# Editing a minibinder against a DUF3467 domain-containing protein

The target was a DUF3467 domain-containing protein from Thermodesulfobacteriota, or possibly one domain of it: MHIFVDQISQIVFSNNNIRITLTQRGPNESLVDVGTLIIPVNQANSFVNRLANGLTQLNEQMKAQTETETTENK

The starting design was a 92-residue minibinder: SQIEELKAKLIKIRDDFAENVEKLLNPKSKKKVKALYREFLKQADKALKLPNPIISVVAIAVILFIFIRRQLRILREDRDDKDDKDDKDDKD

Predicted starting complex, target first:
Amino acid sequence: MHIFVDQISQIVFSNNNIRITLTQRGPNESLVDVGTLIIPVNQANSFVNRLANGLTQLNEQMKAQTETETTENK
Amino acid sequence: SQIEELKAKLIKIRDDFAENVEKLLNPKSKKKVKALYREFLKQADKALKLPNPIISVVAIAVILFIFIRRQLRILREDRDDKDDKDDKDDKD
Repeated sequence: MHIFVDQISQIVFSNNNIRITLTQRGPNESLVDVGTLIIPVNQANSFVNRLANGLTQLNEQMKAQTETETTENK
Repeated sequence: SQIEELKAKLIKIRDDFAENVEKLLNPKSKKKVKALYREFLKQADKALKLPNPIISVVAIAVILFIFIRRQLRILREDRDDKDDKDDKDDKD
């Protein structure tokens, strides 16, 4: 299941958890809540490192895929 | 500090993605990316104002993830436009 997220609407810290409300832009630029990320504060560093590593890997995959498609098209 | 190292890592990822995306963008799509970047800066500014630095860096990481995904969506739409080629037959 995939969820499109356009913005963060709220960040709350409670019970040693970081709670981030995620929103999607709906019709007429309205923002609709689509979920809440709950990250224990003692795992915050690990979460950021894992997210950054995942984004780095995504960048490499995009770069490789684009070079392959460009070669096939021309 | 670890927080400063994390911020530096996130900045590098932002810059690397911006370089890769710019190589692939059509001129008209550059306006969309500039608008996304302004939205990203507004959200990042709010995150930097948070009093807890750990919470701030987590919020910034999530905001960056969302910004990159939105850039990738624009790139996918650009490639769909090129593949469309306007060879649709008028079968009306």

The site combined a target helix bearing Phe47, Val48, Leu51, Leu55 and Met62 with strands bearing Ile8, Ile11, Phe13, Ile18 and Ile20. The target's Asp6, Gln7 and Arg25 formed a polar patch. Binder helix 1 ran along the target helix, helix 2 met the polar patch, and helix 3 touched both helix and strands.

All structures and changes in binding came from computational prediction, and none was measured experimentally.

## Lys9Phe, Asp16Gln and Val58Trp

The mutant carrying Lys9Phe, Asp16Gln and Val58Trp scored far below the starting design. It could not be placed reliably, so only the old contacts offered clues. Binder Val58 had sat among target Ile18, Ala44, Phe47 and Val48, where tryptophan was probably too bulky. Binder Asp16 had been peripheral, but removing the hydrogen bond from Lys9 to target Asn53 may also have mattered.

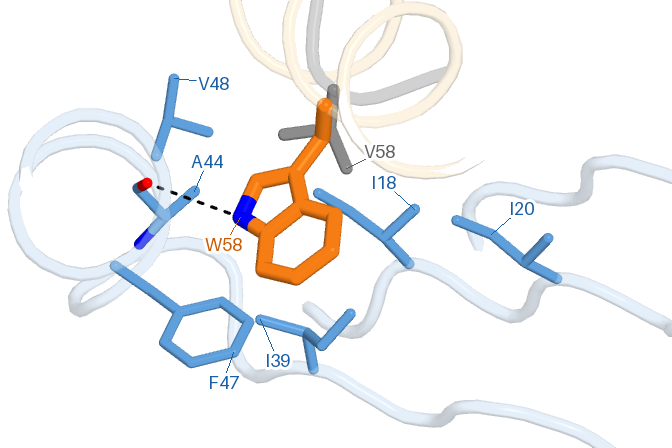
Val58Trp among target Ile18, Ala44, Phe47 and Val48, with the old side chain gray, the new one orange and target residues blue. Here and below, any dashes link polar atoms that lie close in one sampled model; the text goes by what most predictions agree on, which may be fewer bonds.

## Asn20Asp, Val58Ile and Arg79Thr

Together, Asn20Asp, Val58Ile and Arg79Thr were predicted to impair binding severely, again leaving no trustworthy complex. Binder Asn20 had hydrogen-bonded to target Asn59, and binder Arg79 had formed a salt bridge with target Glu69. Disturbing these, or crowding position 58 with one extra carbon, could have been responsible.

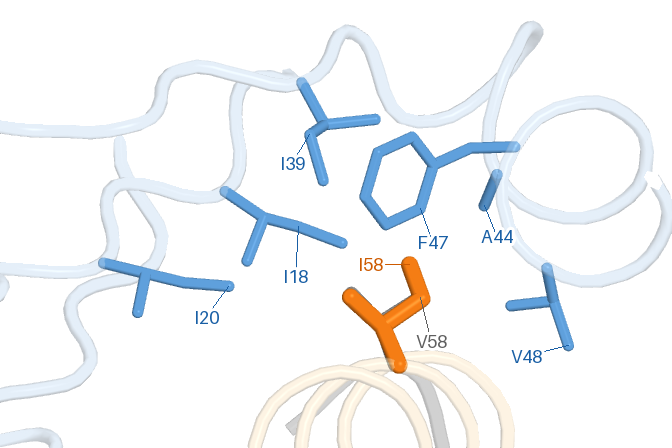
Val58Ile among target Ile18, Ala44, Phe47 and Val48.

## Gln43Leu

Predicted affinity was lower with Gln43Leu alone. The glutamine had rested against target Gln7 and hydrogen-bonded to the backbone of Ile8, whereas leucine held no stable contact. The salt bridge from binder Glu39 to target Arg25 also disappeared. New packing elsewhere apparently did not repay these polar losses.

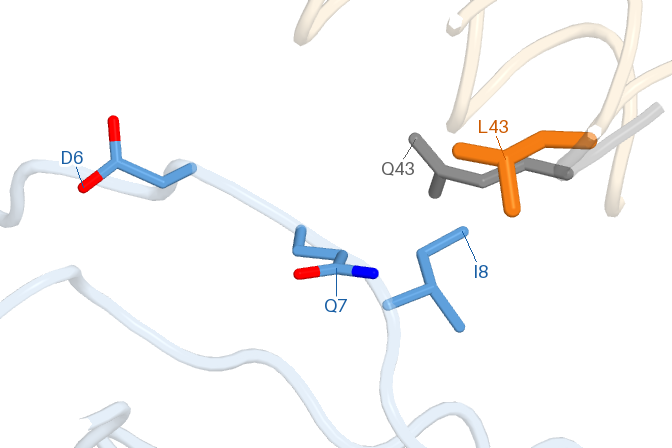
Gln43Leu beside target Asp6, Gln7 and Ile8.

## Leu64Lys

Leu64Lys scored far below the starting design, and the binder's placement became uncertain. The leucine had lain against target Leu55, so the likely cost was forcing a charge, which prefers water, into a hydrophobic contact.

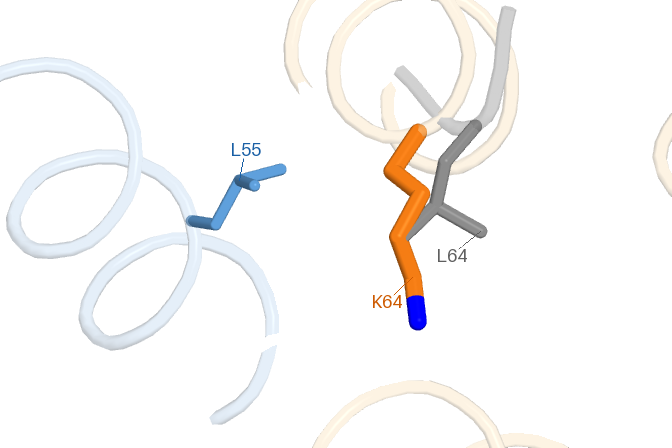
Leu64Lys beside target Leu55.

## Gln2Glu

Gln2Glu left predicted affinity essentially unchanged, and the starting design remained the best so far. Both side chains only grazed target Asn45.

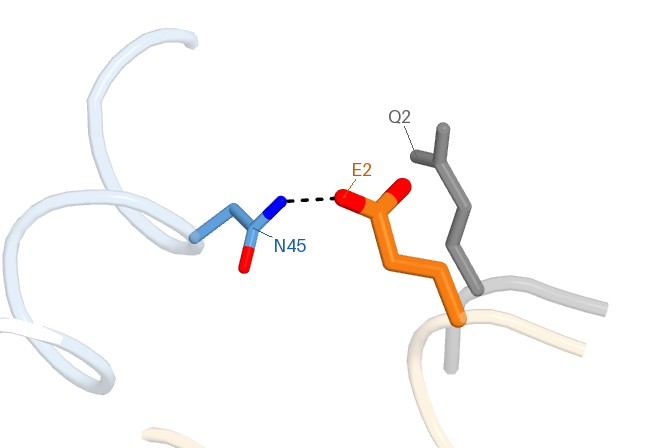
Gln2Glu near target Asn45.

## Gln2Glu, Leu50Phe and Ile55Val

Combining Gln2Glu with Leu50Phe and Ile55Val was predicted to improve binding, and all three edits were carried forward. In a binder loop, Leu50 had scarcely reached target Ile11, but phenylalanine covered both Ile11 and Phe13. Binder Val55 preserved the contacts with target Phe13 and Ile18, and binder Glu2 now hydrogen-bonded to target Asn45. The ring's broader hydrophobic contact was a plausible source of the gain, although no mutant isolated it.

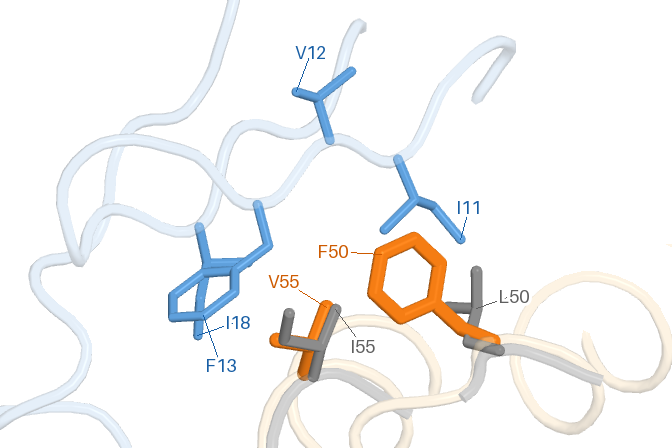
Ile55Val and Leu50Phe with target Ile11, Phe13 and Ile18.

## Ile13Leu, Lys46His and Phe50Val

The mutant with Ile13Leu, Lys46His and Phe50Val scored below the best design so far. Binder Val50 still touched target Ile11 but lost Phe13, consistent with a need for reach there. However, binder Leu13 also traded target Ala52 for Thr56 and Asn59, and binder His46 settled against target Ile11, so the cause was ambiguous.

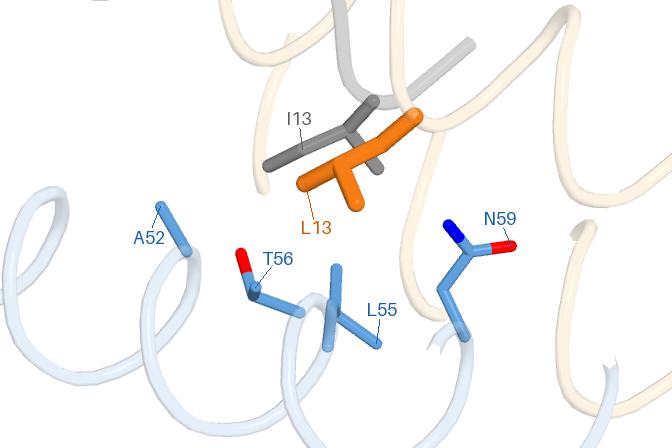
Ile13Leu with target Ala52, Leu55, Thr56 and Asn59.

## Phe17Leu, Val21Ile and Phe65Tyr

Phe17Leu, Val21Ile and Phe65Tyr made little difference to predicted binding and were not kept. Binder Leu17 added contacts with target Leu55 and Leu58, while binder Ile21 stayed on target Met62. Binder Tyr65 held target Leu51 but lost Leu55. Gains and losses may have cancelled.

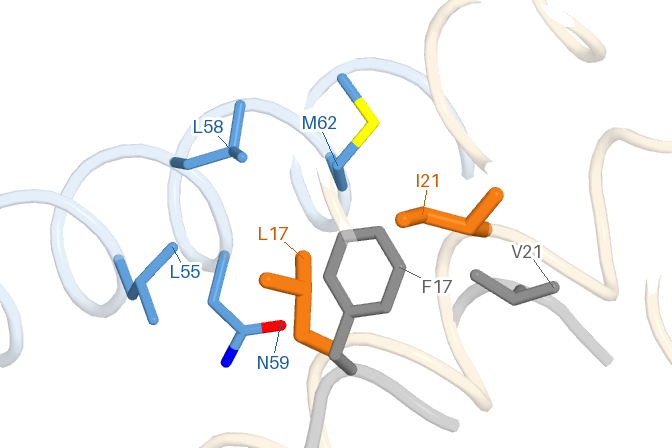
Phe17Leu and Val21Ile with target Leu55, Leu58, Asn59 and Met62.

## Leu6Thr, Ile68Met and Leu72Phe

Predicted affinity fell with Leu6Thr, Ile68Met and Leu72Phe. In binder helix 1, the smaller, polar Thr6 exchanged packing against target Asn45 for a hydrogen bond to Asn49. In helix 3, Met68 remained on target Leu55, and Phe72 spread from target Leu58 onto Gln61 and Met62. These contacts did not clearly explain the decline.

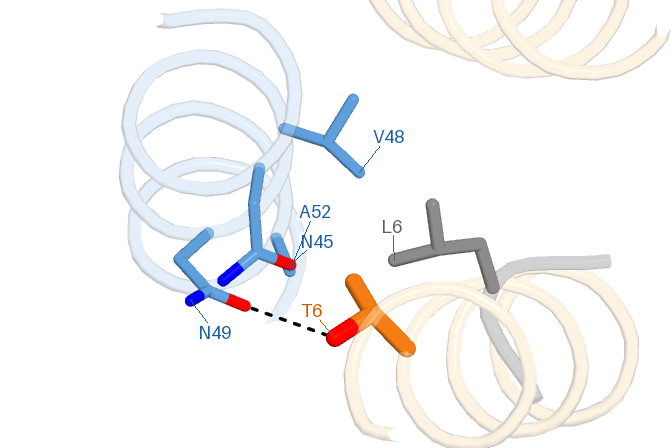
Leu6Thr with target Asn45, Val48 and Asn49.

## Glu2Asp, Lys23Arg and Ile68Val

With Glu2Asp, Lys23Arg and Ile68Val, the mutant scored about level with the best design so far and was set aside. The shorter binder Asp2 lost the hydrogen bond to target Asn45, and binder Arg23 let go of target Thr66, suggesting that neither contact contributed much. Binder Val68 still reached target Leu55.

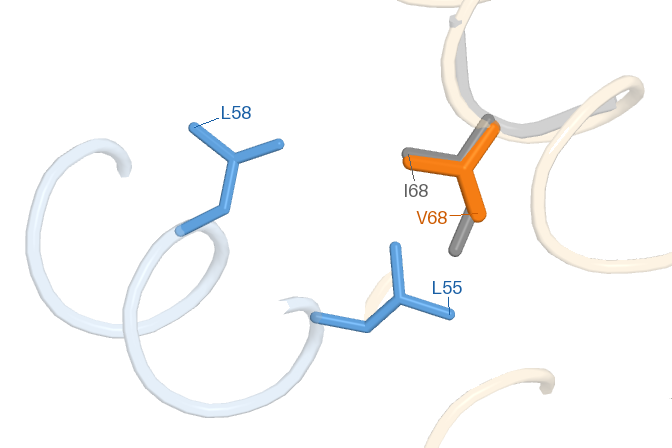
Ile68Val beside target Leu55 and Leu58.

## Lys9Arg

Lys9Arg had no appreciable effect on predicted affinity and was not adopted. Arginine kept the positive charge, the hydrogen bonds to target Asn49 and Asn53, and the packing against target Ala52.

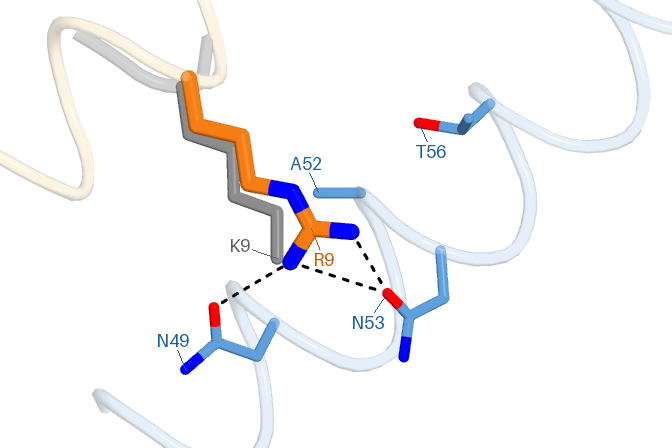
Lys9Arg with target Asn49, Ala52 and Asn53.

## Glu39Ser, Arg70Tyr and Arg73Tyr

Glu39Ser, Arg70Tyr and Arg73Tyr were predicted to impair binding. Binder Arg70, though close to the like-charged target Arg25, had gripped target Asp6 through a salt bridge and a hydrogen bond to its backbone. Tyrosine still hydrogen-bonded to Asp6 but could not pair with its charge. Binder Ser39 lost a hydrogen bond to target Gln7, while binder Tyr73 stayed on target Phe4. The polar losses seemed the likeliest cause.

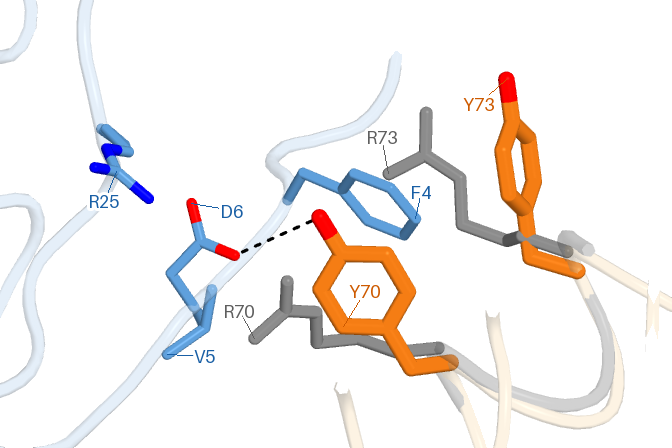
Arg70Tyr and Arg73Tyr with target Phe4, Asp6 and Arg25.

## Asn52Val, Ala59Tyr and Val62Tyr

Predicted affinity was much lower after Asn52Val, Ala59Tyr and Val62Tyr. Binder Val62 had nestled among target Ile20, Leu37 and Phe47; tyrosine kept Leu37 but otherwise shifted to Ile8 and Leu22. Binder Tyr59 also reached target Ile8, while position 52 remained marginal. Binder Gln43 and Arg70 both lost their hydrogen bonds to the target backbone, as though the two rings had disturbed the fit against the strands.

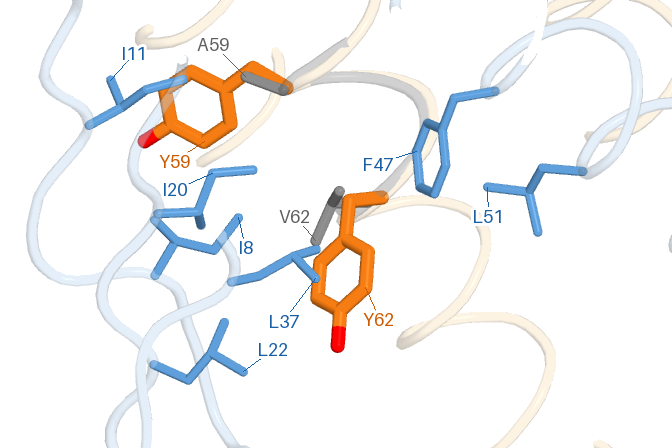
Val62Tyr and Ala59Tyr among target Ile8, Ile11, Ile20, Leu22, Leu37 and Phe47.

## Ala61Leu

Ala61Leu was predicted to improve binding and became part of the best design so far. From binder helix 3, alanine had touched only target Val48, whereas leucine also reached Leu51 and Ala52, presumably filling spare hydrophobic space. Helix 1 adjusted too: its Glu2 and Leu6 lost contacts, while its Ile13 and Phe17 gained others around target Leu58 and Asn59.

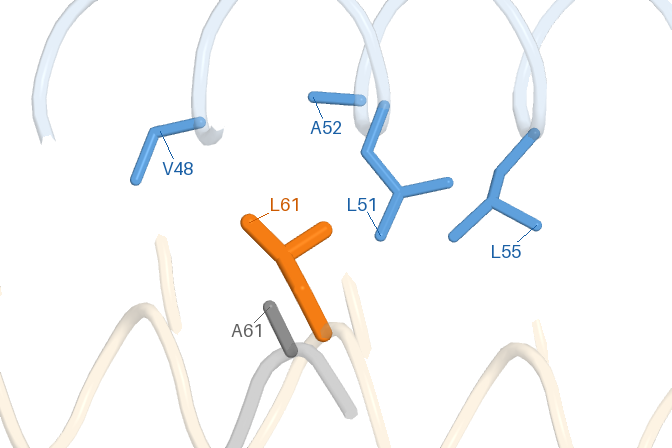
Ala61Leu with target Val48, Leu51 and Ala52.

## Gln43Met, Ala59Val and Leu64Ile

The combination of Gln43Met, Ala59Val and Leu64Ile scored below the new best design. Binder Met43 preserved the packing but, like leucine earlier, could not supply glutamine's hydrogen bond to the backbone of target Ile8. The salt bridge to target Arg25 again vanished. Binder Val59 added target Ile20 and binder Ile64 stayed on target Leu55, though either branched side chain might have contributed to the decline.

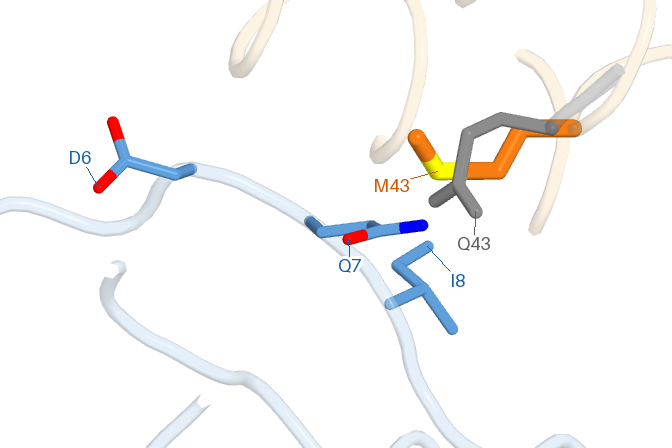
Gln43Met beside target Asp6, Gln7 and Ile8.

## Asp16Glu, Phe17Leu and Leu61Phe

Asp16Glu, Phe17Leu and Leu61Phe lowered predicted affinity sharply. The contacts explained little: binder positions 17 and 61 kept their partners, and Glu16 gained a hydrogen bond to target Asn59. Elsewhere, binder Lys46 lost its hydrogen bond to the backbone of target Ile8. Since Phe17Leu had been tolerated in another combination, an oversized ring at 61 was a reasonable but unproven suspect.

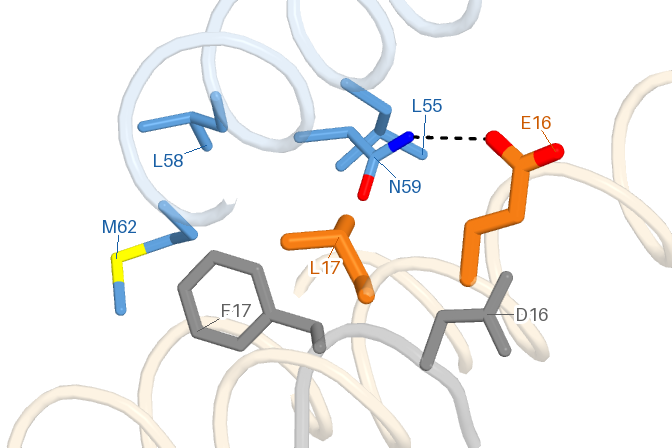
Phe17Leu and Asp16Glu with target Leu58, Asn59 and Met62.

## Lys46Ala, Ile54Thr and Asp83Glu

Lys46Ala, Ile54Thr and Asp83Glu were predicted to impair binding and were discarded. Alanine removed the hydrogen bond from binder Lys46 to the backbone of target Ile8, and the more polar binder Thr54 largely withdrew from target Ala44. Either loss could have mattered, while binder position 83 had no lasting contact before or after.

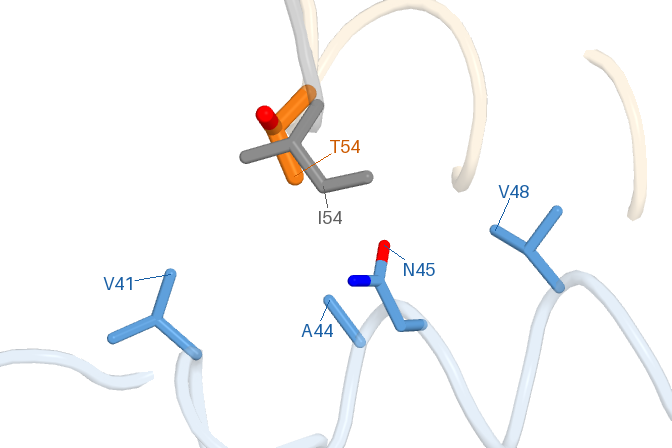
Ile54Thr with target Val41, Ala44 and Val48.

## The final design and what the target wants

The best design overall carried Gln2Glu, Leu50Phe, Ile55Val and Ala61Leu, had a confidently predicted interface, and scored far above the start: SEIEELKAKLIKIRDDFAENVEKLLNPKSKKKVKALYREFLKQADKALKFPNPIVSVVAILVILFIFIRRQLRILREDRDDKDDKDDKDDKD

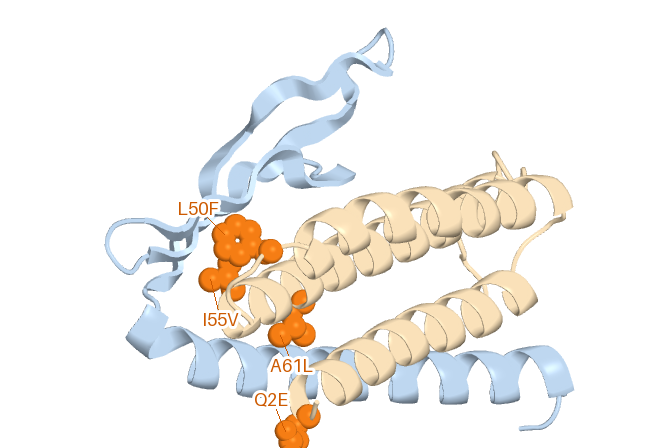
The final complex, with the target pale blue, the binder pale orange and side chains that differ from the start as orange spheres.

The predictions favored a closely fitted hydrophobic face on binder helix 3, with Val58, Ala59 and Val62 reaching the strands, and Leu61, Leu64 and Phe65 lying against the target helix. Extra size was favored selectively: leucine at 61, and probably phenylalanine at loop position 50, over target Ile11 and Phe13. Along helix 1, conservative edits at positions 2, 9, 21 and 23 appeared tolerable.

Beside this core, the predictions favored polar side chains that satisfied the target's backbone and charges: binder Gln43 and Lys46 at the backbone of target Ile8, binder Arg70 at target Asp6, and binder Glu39 at target Arg25. The clearest things to avoid, each tested alone, were lysine at 64 and leucine in place of the amide at 43. Combined edits also argued, less directly, against enlarging positions 58, 59 or 62, placing a ring at 61, or shrinking position 50.